# Reshaping a nanobody against iron-regulated protein A

The target was iron-regulated protein A (IrpA) from Synechococcus elongatus.

Target sequence: LITNQTIQGFVDQVVVPSYVSVAAGATQLEQALQTYQQAPTAANLEAARQAWRVARDRWEQTECFAFGPADSEGFDGAMDTWPIDRQGLKTAAAQPVEQREDSRKGFHAIEELLFAATEPTLSDRQHLVILATDLTKQAQGLVTRWQQASDQPAYRSVLLSAGSTDSAYPTLNAAGTEIVQGLVDSLSEVASEKIGGPLETQEPDRFESFVSRNTLSDLRNNWTGAWNVYRGQRSDGVAAGSLQQRLQQQHPVIAQQLDQQFATARQALWAIPEPIETNLASPRGKVAVLTAQTAIAAVSDTLERQVLPLVQ

Starting nanobody sequence: EVQLVESGGGLVQPGGSLRLSCAASGFTFSSYAMGWFRQAPGQEREFVALISRSGGSTDYSDSAKGRFTISRDNAKNTVYLQMNSLKPEDTGVYFCAAKRGYSWYPTSASYDYWGQGTQVTVSS

Structure prediction before any mutation:
């Protein structure tokens, strides 16, 4: 099922461009926060808030391939830990950011200072620049770890050499298992944790990005990232050698089911009224959220029960 | 209820021009990037053009560059596609699409709302 073309497309058409896009978004957020610190106008605050949403959108499309350096070298933790330590964050401004616990930095630390109050304080504005500078460094470091060798091989090279003695992936199927498992883990987390937790408790502050009311965008981007991996590219169409194309060729019934399930999950997720944090309480909102949860879980289940065995 | 309503389609000879409009309601238009996509019979929906929330940034497919111009008027909740030098290959249903936020890609799956489309036919 998995070929060298499958792995190359995954890395070069999806993963690397996605992380480059995140680093660009983080850089733009840092610049917007520097401008806001220097000139704290309402327009500059709004520009900074929107730069955060852009960087966040790009980051959330990378969730299903957070294996490798993002996880093992602490980039995901440094960039995306939630919940944050709100009280520790307020007192942490004097602490060097590289020495902080992950709960006092990253996207959600920036989110707290940038969105929780009507207007950040002078101290908050200074602190935001420090946090955004670190976010940019982490995002750029992740790009570097995928593209450039140092005392460790570029992770691109590790994946592209699958089946050789120089790779952590002793076979093509071992690399394929990691890719498919990433899809399963991301989508099941969306259904069971990101949607399921708040739905079960009926507590909107259990949504990951409730402070900015950005959670629905996060979930839609998680779906988009998974869809891009399945198709082997970030643009419309189906990439040659992609998981989707290989399944269409070798297991057309599974491919047809999975294509339909992705489409159904997309429809359900986009039908949720915005913001999800305030609409969870309404009868229409609850039905929409439950429908999306069920549809996303179906994609993950098919991947786990029917696709994963084909690459093991 | 969110609505995107396209207009301005029609039959035109090769080399001609059309201007498409998309009127938006039911959401805060200035919070959304806007795109135009098209679909020929038997083909997948393909990206044509997109424009950022403020109109400060645009992007075009290779087939649209130099011939098509996307624009928006946030006071009128309307996005436009000026299509010049039309070719038979431009024939299809043109859809307006909206995406919340700042991440806007030339992939149809990223867009939140869609219009019903307007037919453009370029034939002699």
């Amino acid at each position: 099922l998995i070929t060298n073309q499958t792995i190359q497309g995954f890395v070069d058409q999806v993963v690397v461009p996605s992380y480059v896009s995140v680093a660009a978004g983080a850089t733009q957020l840092e610049q917007a926060l520097q401008t806001y610190q220097q000139a704290p106008t309402a327009a500059n605050l709004e520009a900074a808030r929107q730069a955060w949403r852009v960087a966040r959108d790009r980051w959330e499309q990378t969730e299903c391939f957070a294996f490798g350096p993002a996880d093992s070298e602490g980039f995901d933790g440094a960039m995306d830990t939630w919940p944050i330590d709100r009280q520790g964050l307020k007192t942490a401004a004097a602490q060097p950011v590289e020495q902080r616990e992950d709960s006092r930095k990253g996207f959600h630390a920036i989110e707290e200072l940038l969105f929780a109050a009507t207007e950040p304080t002078l101290s908050d504005r200074q602190h935001l620049v420090i946090l955004a500078t670190d976010l940019t460094k982490q995002a750029q470091g992740l790009v570097t770890r995928w593209q450039q060798a140092s005392d460790q091989p570029a992770y691109r090279s590790v994946l592209l050499s699958a089946g050789s003695t120089d790779s952590a992936y002793p076979t093509l199927n071992a690399a394929g298992t990691e890719i498919v498992q990433g899809l399963v883990d991301s989508l099941s987390e969306v259904a069971s944790e990101k949607i399921g937790g708040p739905l079960e408790t009926q507590e909107p502050d259990r949504f990951e990005s409730f402070v900015s009311r950005n959670t629905l965008s996060d979930l839609r981007n998680n779906w988009t990232g998974a869809w891009n991996v399945y198709r082997g590219q970030r643009s419309d169409g189906v990439a040659a050698g992609s998981l989707q194309q290989r399944l269409q060729q070798q297991h057309p019934v599974i491919a047809q089911q999975l294509d339909q399930q992705f489409a159904t999950a997309r429809q359900a997720l986009w039908a949720i009224p915005e913001p999800i944090e305030t609409n969870l309480a309404s009868p229409r909102g609850k039905v929409a959220v439950l429908t999306a949860q069920t549809a996303i879980a179906a994609v993950s289940d098919t991947l786990e029960r029917q696709v994963l065995p084909l690459v093991q | 209820e969110v609505q995107l309503v396209e207009s301005g389609g029609g039959l035109v000879q090769p080399g001609g021009s059309l201007r498409l409009s998309c009127a938006a309601s039911g959401f805060t238009f200035s919070s959304y990037a806007m795109g135009w996509f098209r679909q020929a019979p038997g083909q997948e929906r393909e990206f044509v053009a997109l424009i950022s929330r403020s109109g400060g940034s645009t992007d075009y497919s290779d087939s649209a560059k130099g011939r098509f111009t996307i624009s928006r008027d946030n006071a009128k909740n309307t996005v436009y596609l000026q299509m010049n030098s039309l070719k038979p290959e431009d024939t299809g249903v043109y859809f307006c699409a909206a995406k919340r936020g700042y991440s806007w890609y030339p992939t149809s799956a990223s867009y939140d709302y869609w219009g019903q489309g307007t037919q453009v036919t370029v034939s002699s």

Every structure and every effect on binding described here was computed, not measured.

## The CDR3 loop and CDR1

Round 1 made Trp104Tyr and Ser108Pro in the binder's CDR3 (numbering is sequential along each chain). The predicted verdict was neutral, with binding as poor as before. Neither design could be placed reliably on the target, so no contacts explained the tie. The smaller aromatic ring and the rigid proline were nevertheless kept, and this variant became the template, the running best on which the next substitutions were made.

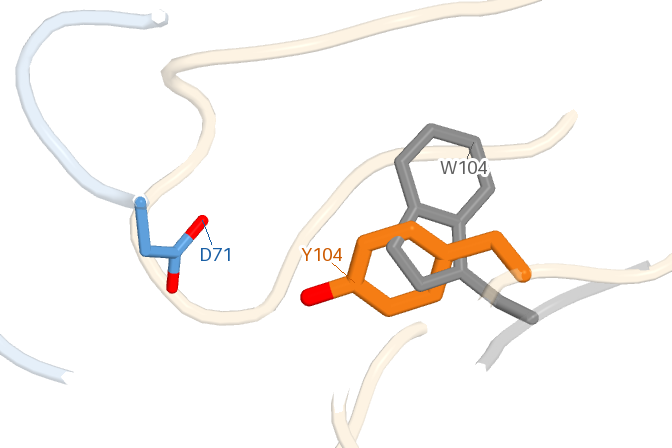
Trp104Tyr near target Asp71, with the old binder laid onto the new pose, the old side chain in gray, the new one in orange and target residues in blue. Each close-up shows one of several predicted models, with close polar atoms joined by dashes; the text counts only contacts that most of the models share.

Round 2 tried Ser103Arg and Pro108Ser, and predicted binding stayed put. Adding a positive charge to CDR3 and undoing the proline still left the nanobody without a credible position on the target. Neither substitution was retained.

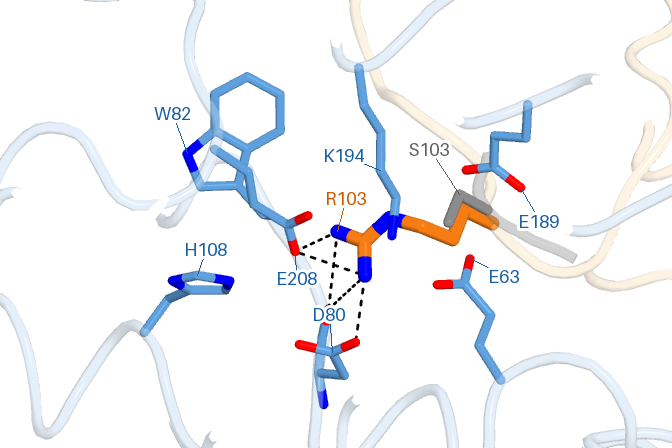
Ser103Arg among target Glu63, Asp80, Trp82, Glu189 and Glu208.

Round 3 combined Ser31Tyr in CDR1 with Gly101Ser and Pro108Ser in CDR3: computed binding held roughly steady against the template. The complex remained too uncertain for its contacts to be interpreted, and the template was unchanged.

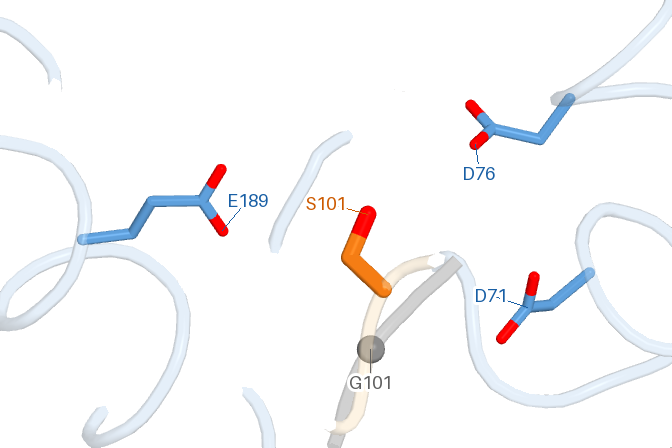
Gly101Ser with target Asp71, Asp76 and Glu189, the old binder laid onto the new pose.

## CDR2 and the surface around target Asp71

Round 4 paired Ser31Tyr with Ser54Trp in CDR2, after which the modelled interface was plausibly more stable. A well-defined complex now emerged. Binder Tyr31 rested against target Thr177 and Gln181, while binder Trp54 lay over target Gly68, Asp71 and Ser72 and hydrogen-bonded to that aspartate through its backbone. Aromatic rings offer much more packing surface than serine, which may have helped seat the loops on these helices. Both substitutions entered the template, although Tyr31 had not sufficed alongside the other changes of round 3.

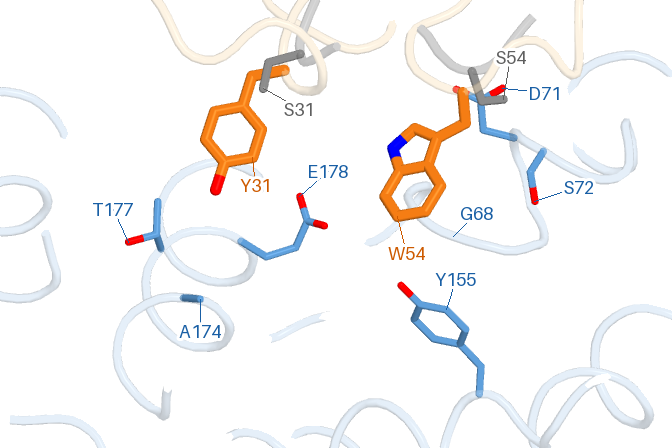
Ser54Trp and Ser31Tyr with target Gly68, Asp71, Ser72, Thr177 and Glu178.

Round 5 introduced Thr28Ile, Trp54Tyr and Ser103Lys, a set predicted to be slightly stabilizing. Binder position 28, in CDR1, made no lasting contact as either residue. Binder Tyr54 kept the backbone bond to target Asp71 and the packing on Asp71 and Ser72, but no longer reached Gly68.

In CDR3, Ser103 had touched and hydrogen-bonded to target Glu189. Lys103 still packed there, bonded to it through the backbone, and added salt bridges to target Asp80 and Glu208. Binder Tyr105 also gained a hydrogen bond to target Glu189. A long, positive side chain suits such acidic surroundings, though its share of the gain was not isolated. All three substitutions were carried forward.

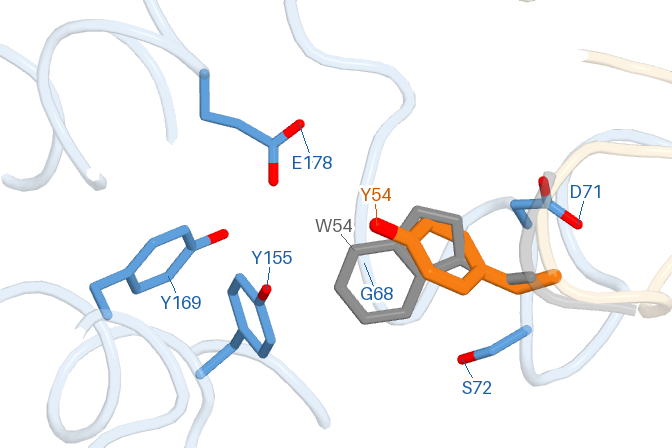
Trp54Tyr beside target Gly68, Asp71, Ser72 and Glu178.

With Ile28Thr and Ser57His in round 6, expected binding stayed about where it was. Binder position 28 remained out of contact. In CDR2, Ser57 had only grazed target Asp71, Gly77 and Asp102, whereas histidine packed against Gly77, Thr81 and Asp102 and hydrogen-bonded to the latter two. Elsewhere, binder Tyr102 gained a backbone bond to target Glu189, binder Tyr105 lost its bond to that residue, and binder Lys103 came near the similarly charged target Arg56. Gains and losses may have cancelled, and the pair was left out.

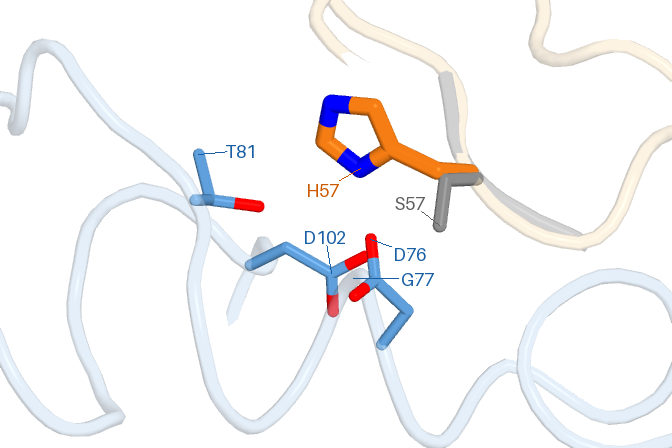
Ser57His with target Asp76, Gly77, Thr81 and Asp102.

Round 7 tested Tyr54Ser alone: predicted binding deteriorated relative to the template. The tyrosine had packed against target Asp71 and Ser72, and without it the nanobody's placement became uncertain. This suggested that the template, as it then stood, depended on the ring for support. Tyr54 stayed.

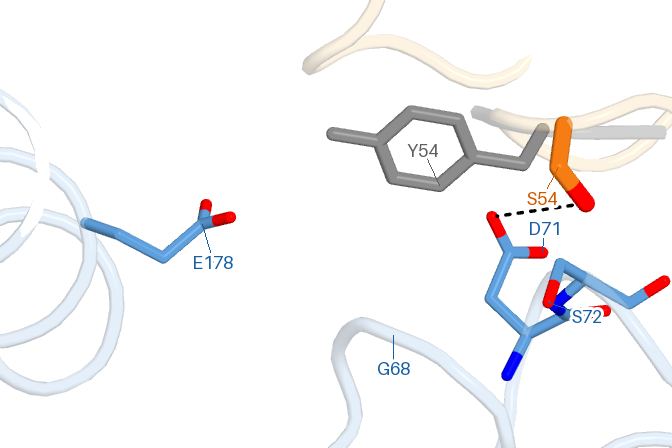
Tyr54Ser beside target Gly68, Asp71, Ser72 and Glu178.

After Arg53Tyr in round 8, the modelled interface was far less stable. Arg53, in CDR2, had formed a salt bridge with target Glu178 and a backbone hydrogen bond to target Asp71, whereas the tyrosine variant had no dependable docking position. Tyrosine could in principle make the same backbone bond but cannot supply the charge, so the lost salt bridge was a likely cause, perhaps together with a poorly fitting ring. The template kept its arginine.

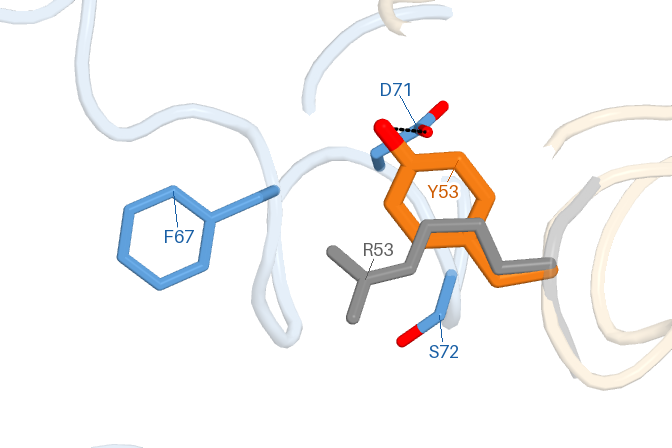
Arg53Tyr with target Phe67, Asp71 and Ser72, the old binder laid onto the new pose.

## Binder positions 54 and 107, and the CDR1 edge

Round 9 combined Tyr54Ser with Thr107Tyr in CDR3, and the computed verdict was strongly stabilizing. Binder Thr107 had made no persistent contact, but the tyrosine reached target Trp82, Pro83 and Arg206, whose rings and flat guanidinium group make good partners for an aromatic side chain. Binder Ser54 kept the backbone bond to target Asp71 and the contact with Ser72, and added hydrogen bonds to Asp71 and the Ser72 backbone.

The wider interface shifted too. Binder Lys99 gained a salt bridge to target Glu189, while binder Asp62 and Lys65 approached like charges at target Asp85 and Arg104, respectively. Binder Tyr31 left target Thr177, and binder Arg53 and Gly56 lost their backbone bonds to target Asp71.

This variant differed from that of round 7 only by Thr107Tyr, which tied the improvement to that substitution. A new anchor in CDR3 probably made a ring at binder position 54 dispensable. Both changes joined the template.

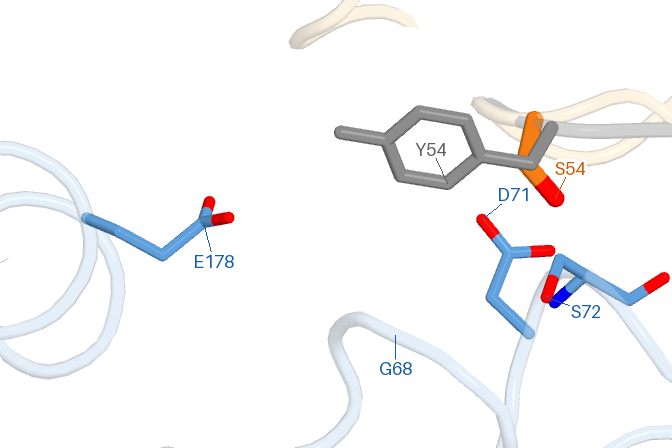
Tyr54Ser with target Gly68, Asp71, Ser72 and Glu178.

Round 10 brought Ile28Thr, Ser30Asp and Ser54Arg, and predicted binding hardly moved. The two CDR1 positions had no steady partner before or after. Binder Arg54 gave up the serine's side-chain hydrogen bonds for packing on target Asp71 and a salt bridge to target Glu178. Binder Arg53 regained its backbone bond to target Asp71, and binder Ser57 bonded to the backbone of target Gly77. The exchange appeared to be an even one, and it was not adopted.

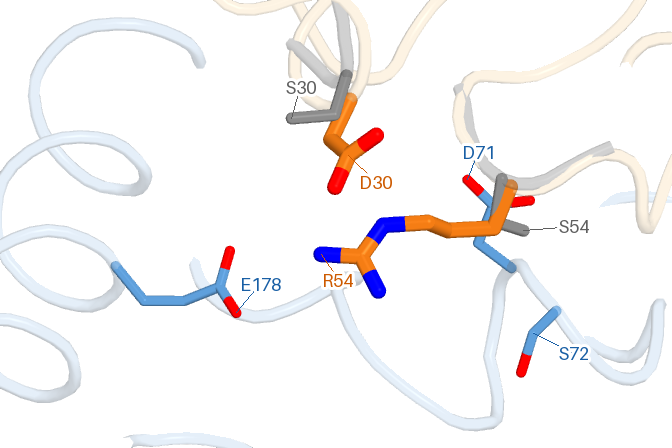
Ser54Arg and Ser30Asp with target Asp71, Ser72 and Glu178.

Round 11 made Tyr31Trp in CDR1: modelled binding held about level with the template. The tyrosine had touched target Gln181, and the larger ring reached Thr177 as well. However, the binder's framework residue Lys65 lost its packing and salt bridge with target Glu101, possibly offsetting the added surface. Tyr31 remained.

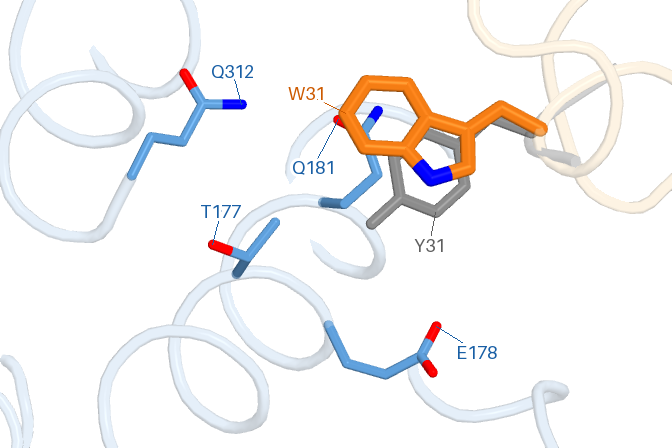
Tyr31Trp near target Thr177, Glu178, Gln181 and Gln312.

Following Tyr107Trp in round 12, the computed interface was plausibly more stable. This CDR3 residue kept the same target partners, Trp82, Pro83 and Arg206, so the benefit presumably came from the broader indole covering them more fully. That reading fitted the whole series at this position, from threonine through tyrosine to tryptophan. Trp107 was carried forward.

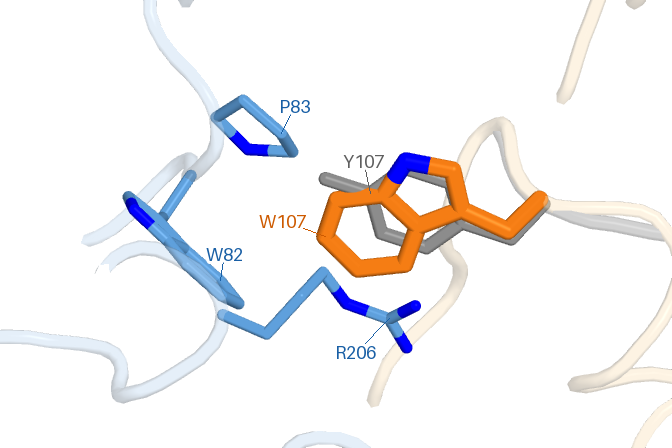
Tyr107Trp against target Trp82, Pro83 and Arg206.

Round 13 applied Ile28Thr, Ser30Asp and Ser54Arg to the updated template, with a predicted verdict of slightly destabilizing. The CDR1 positions again stayed clear of the target, and binder Arg54 again traded the serine's side-chain bonds for a salt bridge to target Glu178. Binder Arg53 and Gly56 gained backbone bonds to target Asp71, and binder Tyr102 met target Glu63.

This time, though, binder Lys103 lost a salt bridge with target Asp76, and binder Tyr105 lost its packing and hydrogen bond with target Glu189. These CDR3 losses may have outweighed the gains, which would account for the small difference from round 10. The set was dropped.

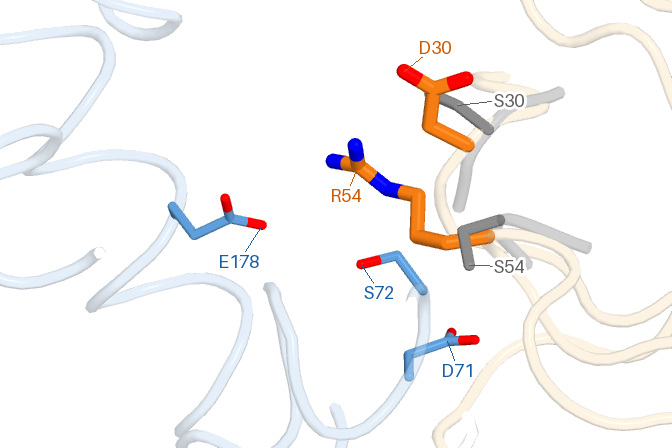
Ser54Arg and Ser30Asp, shown with target Asp71, Ser72 and Glu178.

When round 14 repeated Tyr31Trp, expected binding stayed essentially put. The indole again added target Thr177 to the contact with Gln181. Binder Lys65 lost nothing this time, which suggested that the extra packing was simply worth little. The template kept Tyr31.

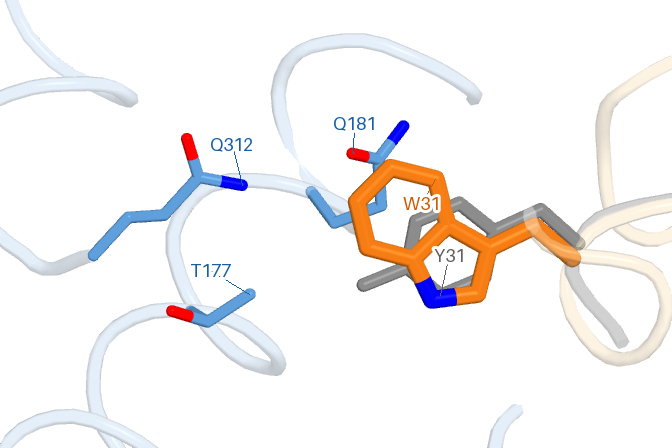
Tyr31Trp near target Thr177, Gln181 and Gln312.

## CDR3 and the target's acidic patch

Round 15 made Gly101Tyr and Lys103Ala: predicted binding deteriorated sharply against the template. Binder Gly101 had just brushed target Asp185, while binder Lys103 had formed salt bridges with target Asp76 and Asp80 and lain against Glu189. The variant could no longer be positioned with confidence. Alanine removed a well-matched charge, and tyrosine may have crowded the loop or restricted a conformation that glycine allowed. The two effects could not be separated, and both substitutions were discarded.

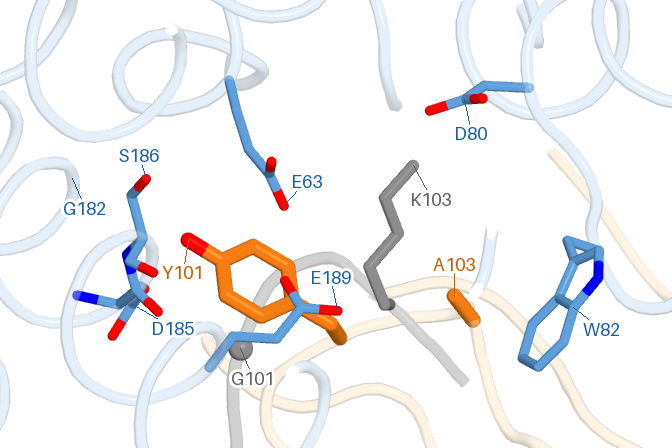
Gly101Tyr and Lys103Ala among target Glu63, Asp80, Trp82, Asp185 and Glu189.

## The rim formed by CDR1 and CDR2

After Ser30Asp alone in round 16, the modelled interface was plausibly as stable as before. Neither side chain at this CDR1 position engaged the target consistently, so the new charge probably had little to attract or repel. The template was unchanged.

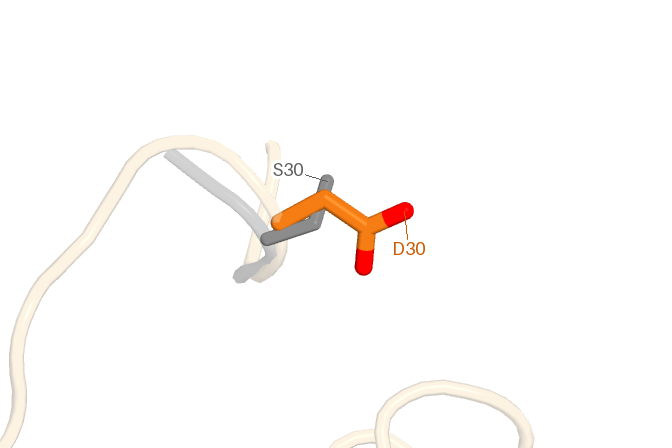
Ser30Asp, with no target residue close enough to be drawn.

Round 17 tried Thr58Lys in CDR2, which was computed to be about neutral for binding. The threonine had made glancing contact with target Asp102, and the lysine found no lasting partner. Binder Lys65 lost a salt bridge to target Asp85 and binder Tyr105 lost packing on target Glu189, without an evident cost. Extra positive charge seemed of little use without an acid to pair with, and Thr58 stayed.

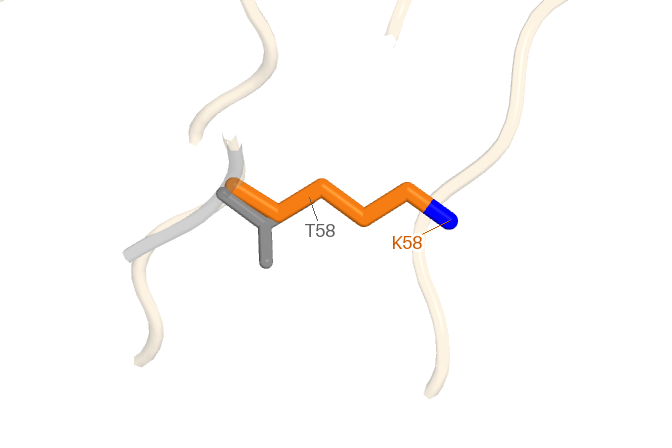
Thr58Lys, with no target residue near enough to be shown.

Round 18 joined Ser30Asp with Tyr31Trp, and predicted binding went up slightly. Binder Asp30 still had no steady contact, but Trp31 now lay against target Glu178 and Gln181, where tyrosine had touched only Gln181. Each substitution had been neutral alone on this template, so the small gain belonged to the pair. The aspartate may have nudged the neighbouring ring into a different position, though the contacts did not show how. Both were kept.

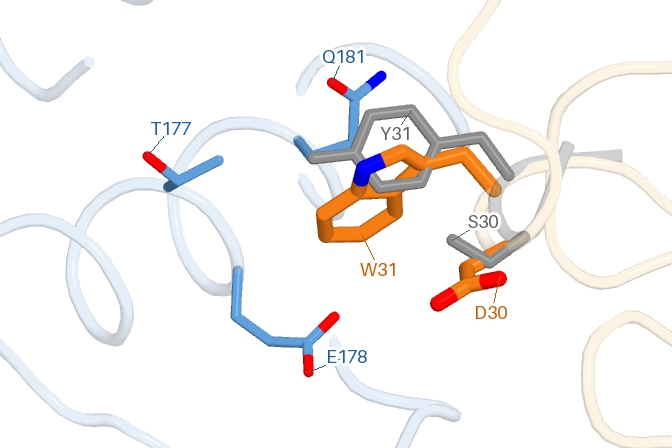
Tyr31Trp and Ser30Asp with target Thr177, Glu178 and Gln181.

## The whole interface

The round 18 variant was the best design overall, with a confidently modelled interface and far better predicted binding than the start. It carried Thr28Ile, Ser30Asp, Ser31Trp, Ser103Lys, Trp104Tyr, Thr107Trp and Ser108Pro.

Final nanobody sequence: EVQLVESGGGLVQPGGSLRLSCAASGFIFDWYAMGWFRQAPGQEREFVALISRSGGSTDYSDSAKGRFTISRDNAKNTVYLQMNSLKPEDTGVYFCAAKRGYKYYPWPASYDYWGQGTQVTVSS

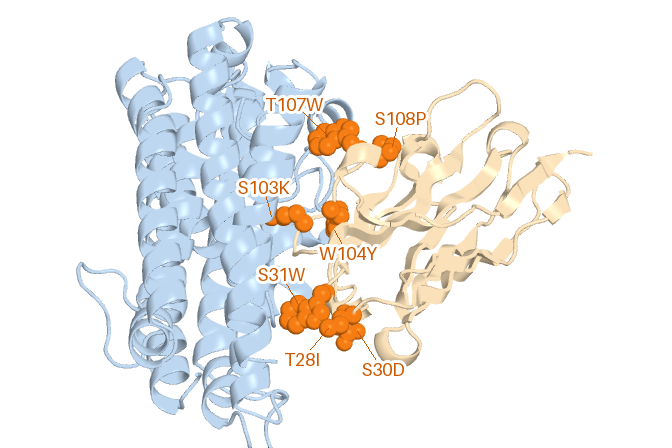
The final complex, with the target in pale blue, the binder in pale orange and the side chains that differ from the start as orange spheres.

The predictions favored a binder that met this acidic target with precisely placed positive charges. Binder Arg53 paired with target Glu178, binder Lys99 with target Glu189, binder Arg100 with target Asp185 and Glu304, and binder Lys103 with target Asp76 and Asp80. From the framework, Lys65 reached target Asp85 and Glu101.

They also favored aromatic packing, most clearly a large ring at binder position 107, preferably tryptophan, against target Trp82, Pro83 and Arg206. Binder Tyr102, Tyr105 and Pro106 extended the CDR3 contact surface but were never varied. Tryptophan at binder position 31 bettered tyrosine only slightly, and only alongside Asp30. With an aromatic at 107, a small hydrogen-bonding serine sufficed at binder position 54, joining binder Ser52 at target Asp71.

The predictions disfavored replacing binder Arg53 with tyrosine, combining a bulky residue at 101 with loss of the lysine at 103, and removing the ring at 54 while 107 was still threonine. Changes at binder positions 28, 30 and 58, which lacked firm target partners, showed little sign of helping on their own.